Q: The target is a DUF4387 domain-containing protein from Pseudomonadota: MSTLGEVASHIRSKNAGPFWLTIDVFLPDAASFEKVCAQLSTDEVARRLGAAPASVRRFEIADLAVIKFSLPRPAVQGSVADRDMHGASFALLIGDIELEAG

The starting nanobody, numbered sequentially along its chain, is: EVQLVESGGGLVQPGGSLRLSCAASGRTISGYIMAWYRQAPGKGRELVAGLSTGGYTDYADSVKGRFTISRDNAKNTLYLQMNSLRPEDTAVYYCAATSMEAWKRSEITGGEYQYWGQGTLVTVSS

A: All structures here are modeled, so every effect on binding is a prediction rather than a measurement.

Q: What does the substitution G54→V do in the binder's CDR2?

A: G54→V is inferior by the score, so the starting design remains the reference, the best design so far. The backbone of G54 hydrogen-bonds to target D96, whereas the valine mutant cannot be placed reliably. A branched side chain may disfavor the loop shape that this bond needs.

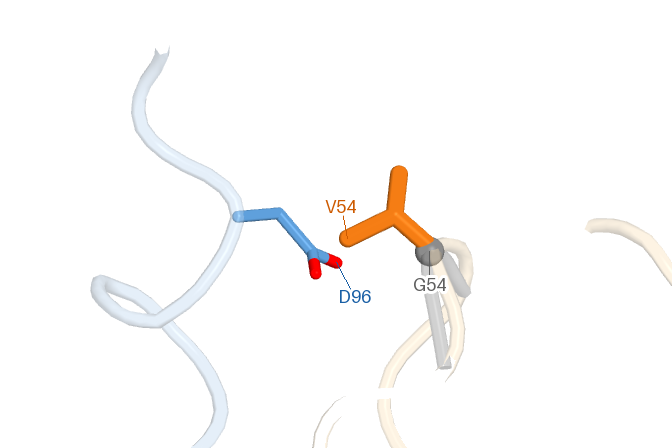
G54→V laid onto the earlier pose near target D96, with the old side chain gray, the new one orange and target residues blue. Each close-up shows one of several predicted models, with close polar atoms joined by dashes; the discussion ignores those that don't recur across predictions.

Q: How about T57→W, further along CDR2?

A: It is also inferior by the score and is dropped. T57 has no consistent contact with the target, yet tryptophan leaves the binding arrangement uncertain. The contacts do not explain this result.

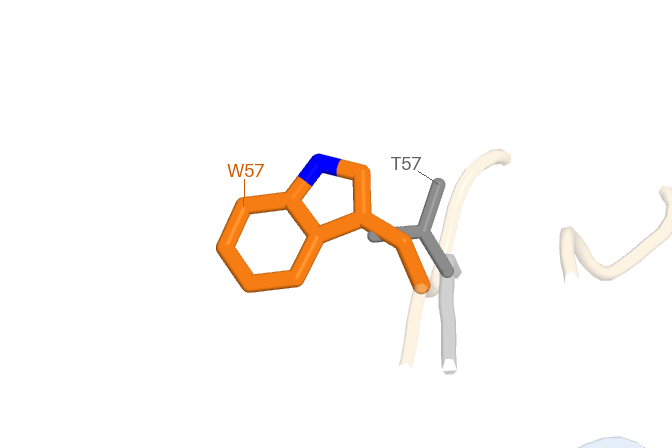
T57→W, with no target residue close enough to be drawn.

Q: What happens with D58→V next door?

A: This mutant is superior by the score and becomes the reference. D58 only grazes target H10, I11, A88, A91 and L92, while valine rests against L92. That patch is mostly nonpolar, so it probably accepts a small hydrocarbon side chain more readily than a charge. The binder also shifts: its framework residues Y37 and R45 meet target M85, with Y37 hydrogen-bonding to the backbone, while its Y56 leaves L92.

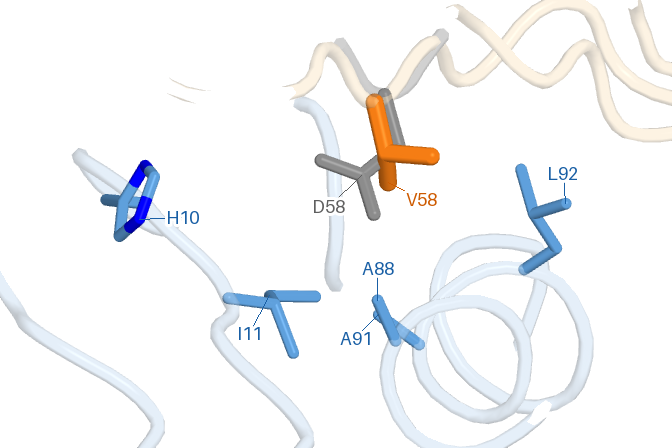
D58→V with target H10, I11, A88, A91 and L92.

Q: With V58 in place, how does Y113→I in CDR3 fare?

A: By the score it is inferior, and tyrosine stays. Y113 lies against target H86 and S89 and hydrogen-bonds to S89, but isoleucine keeps no stable contact, perhaps because it is too short. The pose changes, and despite some new contacts elsewhere, binder I33 leaves target L92 and binder Y37 loses its hydrogen bonds to M85 and S89.

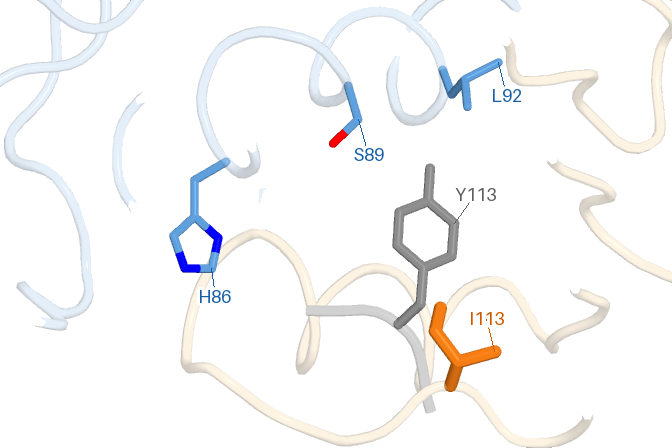
Y113→I with target H86, S89 and L92.

Q: And G50→I, at the beginning of the binder's CDR2?

A: That one is far inferior by the score and is discarded. The glycine sits just within reach of target L92, and with isoleucine no dependable complex emerges. There is probably too little room here for a bulky side chain.

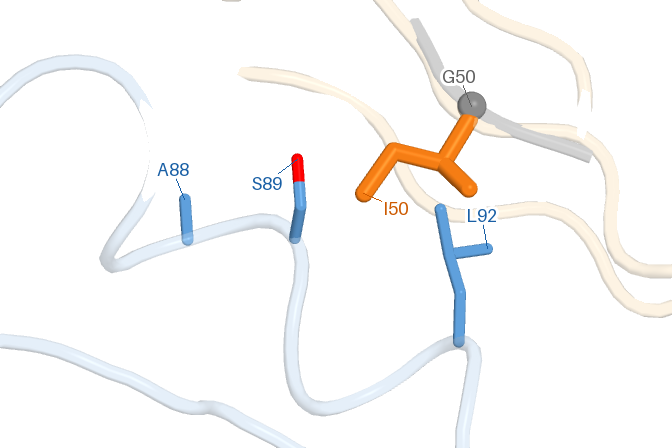
G50→I laid onto the earlier pose, with target A88, S89 and L92.

Q: What is the effect of T109→R in CDR3?

A: The score is about level, so the reference stands. Threonine contacts target V76, while arginine only brushes R73 and V76. Binder Y56 regains target L92, but some contacts with target M85 and H86 disappear. The added charge finds no evident partner.

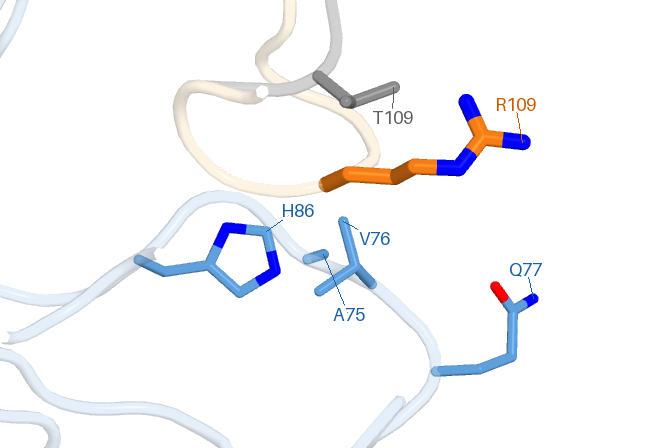
T109→R with target A75, V76, Q77 and H86.

Q: How does W103→I, in the same loop, compare?

A: It is superior by the score and joins V58 in the reference. Tryptophan lies against target S89, F90 and L93, whereas isoleucine only skims R48, L49, G50 and L93. The binder moves, and its T53 gains a backbone hydrogen bond to target D96. Meanwhile, binder E112 and Y113 leave target H86, Y113 loses its bond to S89, and binder K104 approaches the similarly charged target R48. The smaller side chain may allow a better overall fit that outweighs these costs.

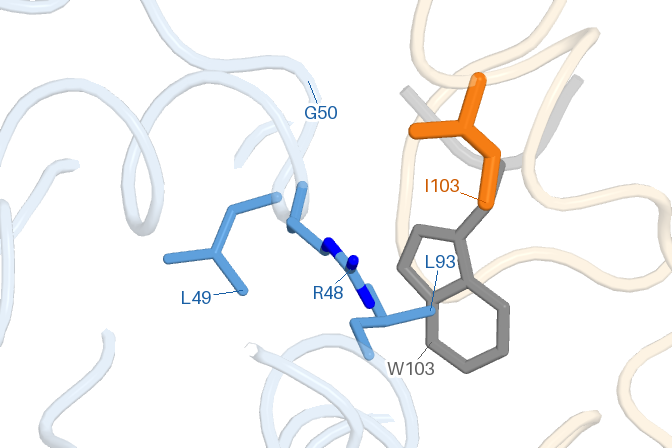
W103→I with the old binder laid onto the new pose, showing target R48, L49, G50 and L93.

Q: On that background, what does T109→I do?

A: It roughly ties by the score and is not kept. In the current pose T109 contacts target P74, and isoleucine does the same, suggesting that the threonine hydroxyl matters little. Binder K104 moves away from the positive charge of target R47, without a clear benefit.

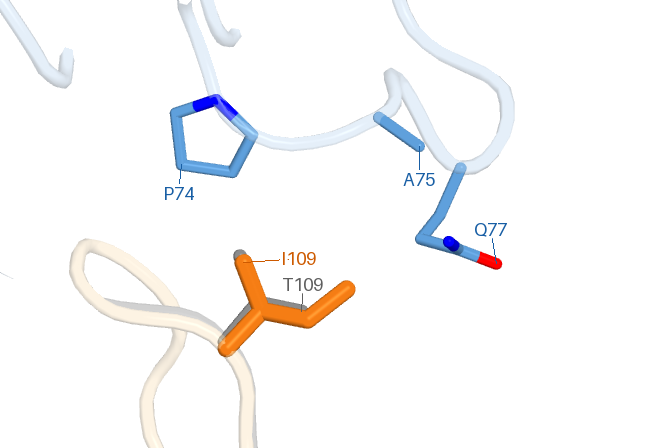
T109→I with target P74, A75 and Q77.

Q: What about L51→F in CDR2?

A: The score is essentially unchanged, and leucine remains. Both residues make only glancing contact with target L92, so the ring appears to add little to the interface. Binder I103 settles closer to target L93, but the ranking does not follow.

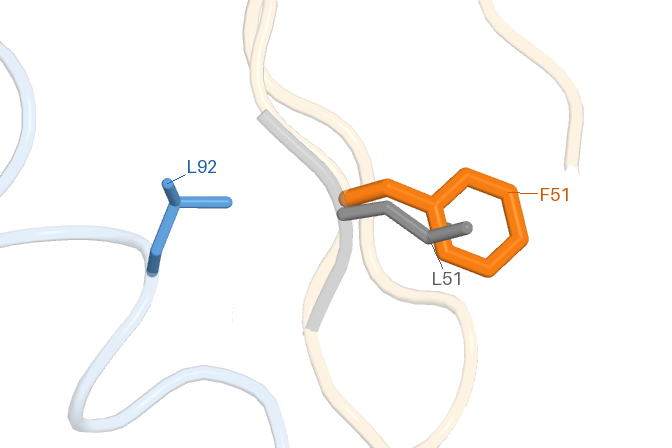
L51→F with target L92.

Q: Back in CDR3, how does T109→P turn out?

A: Proline is superior by the score, making the reference D58→V/W103→I/T109→P. Threonine's contact with target P74 is lost and proline has no lasting partner, so contacts do not account for the gain. Proline restricts the backbone in a way that arginine and isoleucine do not, and it may steady a useful CDR3 shape.

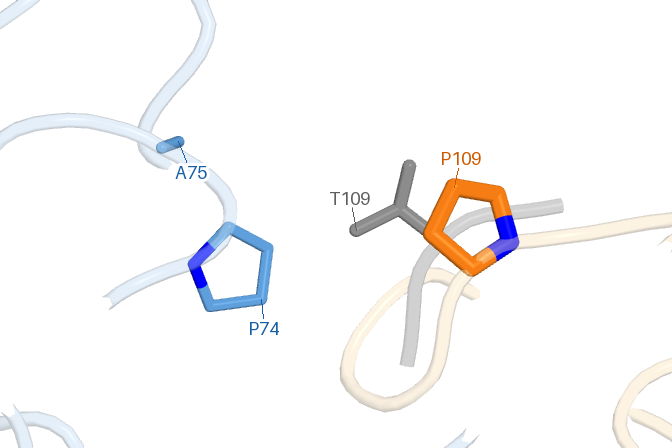
T109→P with target P74 and A75.

Q: What comes of G50→M in the binder's CDR2?

A: It is inferior by the score by a wide margin, so glycine is retained. Glycine's light contact with target L92 gives way to a complex with no well-defined arrangement. Flexible methionine fares poorly just as branched isoleucine does, which supports a lack of space as the cause.

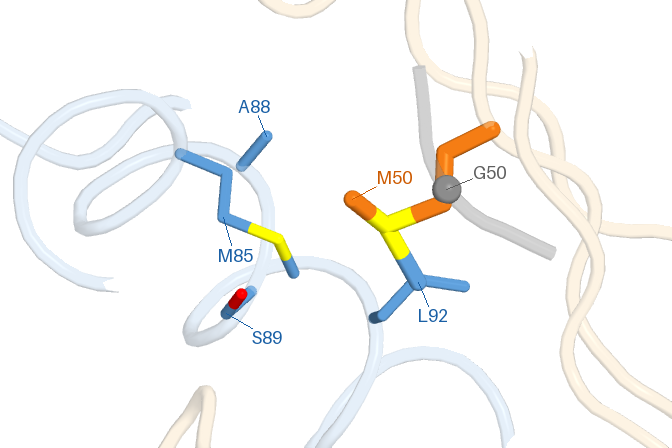
G50→M with target M85, A88, S89 and L92.

Q: And the nearby substitution S52→E?

A: This mutant is far inferior by the score too, and is set aside. S52 hydrogen-bonds to target D96, while the glutamate version has no trustworthy placement. Replacing a small hydrogen-bond donor with a longer, negative side chain probably both removes the bond and repels the aspartate.

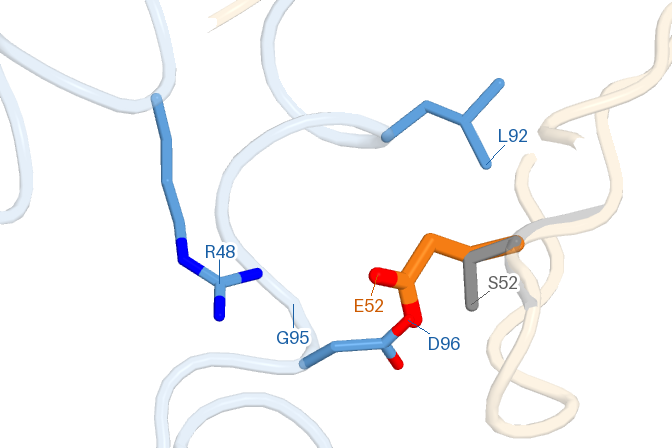
S52→E laid onto the earlier pose, with target R48, L92, G95 and D96.

Q: In CDR1, where does M34→H rank?

A: It is about even with the reference by the score and is not adopted. Methionine and histidine both lie at the fringe of target L92, consistent with a position that usually faces the nanobody's core. Binder T53 loses a hydrogen bond to target D96 at little apparent cost.

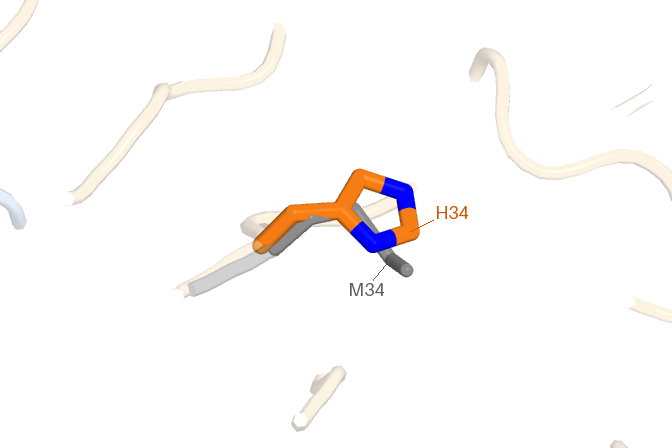
M34→H, with no target residue near enough to be shown.

Q: What does I103→F do in CDR3?

A: By the score it is far inferior, so isoleucine stays. In place of isoleucine's light contacts around target R47 to G50 and L93, phenylalanine presses against S89, F90 and L93, as tryptophan does. The binder shifts and gains contacts through S52, Y56 and K104, but its Y37 leaves target D84, and its R45 loses both target R83 and a backbone hydrogen bond with M85. Both aromatic residues rank below isoleucine, suggesting that a ring here draws the binder into a less favorable pose.

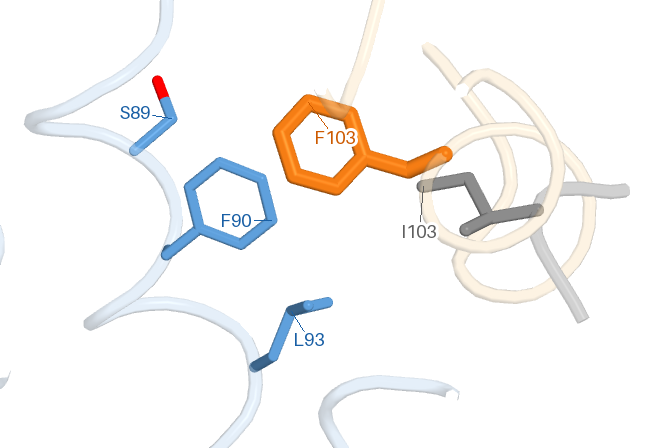
I103→F with the old binder laid onto the new pose, showing target S89, F90 and L93.

Q: How does Y56→M in CDR2 perform?

A: It is inferior by the score and is not carried forward. Tyrosine sits against target G5, I11 and G95 and hydrogen-bonds to the I11 backbone. Methionine keeps those neighbors and adds L92 but lacks the bond, and binder V58 loses target A91. The ring's shape, its hydrogen bond or both could matter.

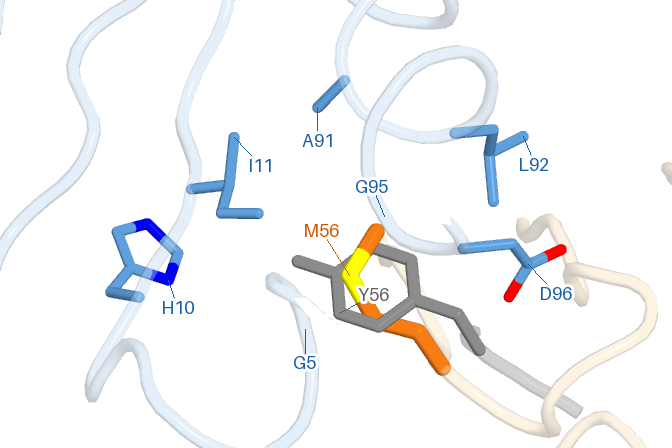
Y56→M with target G5, H10, I11, A91, L92, G95 and D96.

Q: And Y113→F in CDR3?

A: The two are comparable by the score, so the reference keeps tyrosine. Either ring only brushes target S89 and L92. Y113 has already lost its hydrogen bond to S89 with W103→I, which may explain why its hydroxyl is dispensable. Binder Y56 also loses its bond to target I11 here, hinting that this bond alone does not explain the Y56→M result.

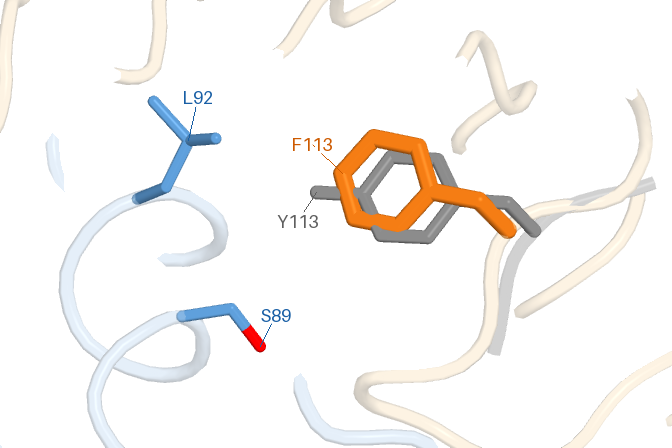
Y113→F with target S89 and L92.

Q: Which design ranks highest overall?

A: D58→V/W103→I/T109→P is far superior to the start by the score, and its interface is predicted with moderate confidence. Its sequence is: EVQLVESGGGLVQPGGSLRLSCAASGRTISGYIMAWYRQAPGKGRELVAGLSTGGYTVYADSVKGRFTISRDNAKNTLYLQMNSLRPEDTAVYYCAATSMEAIKRSEIPGGEYQYWGQGTLVTVSS

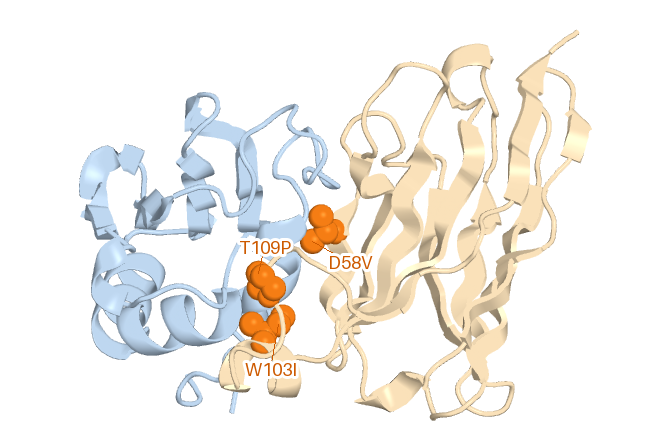
The whole final complex, with the target pale blue, the binder pale orange and the side chains of D58→V/W103→I/T109→P as orange spheres.

Q: What does this target want from a binder?

A: The predictions favor nonpolar side chains over the target's helical surface from A88 to L93. Binder I33 and V58 meet L92, with V58 also reaching A91, while binder L47 covers A88 and S89, and M100 meets L93 and R48. Beside this patch, target D96 takes hydrogen bonds from the small polar binder residues S52 and T53 and from the backbone of G54. Binder position 56 favors tyrosine over methionine against target G5, I11 and G95.

The framework also contributes in the model, with binder Y37, R45, E46 and W116 engaging the target loop from R83 to H86. In CDR3, K104 forms a salt bridge with target E44, although it lies near the positive R47 and R48. No mutant tests these binder residues directly.

Elsewhere in the binder, the predictions favor glycine at 50 and 54, isoleucine at 103, proline at 109 and, tentatively, an aromatic ring at 113. They argue against bulk at 50, valine at 54, tryptophan at 57, a negative charge at 52 or 58, and an aromatic ring at 103, even though that ring makes closer local contact.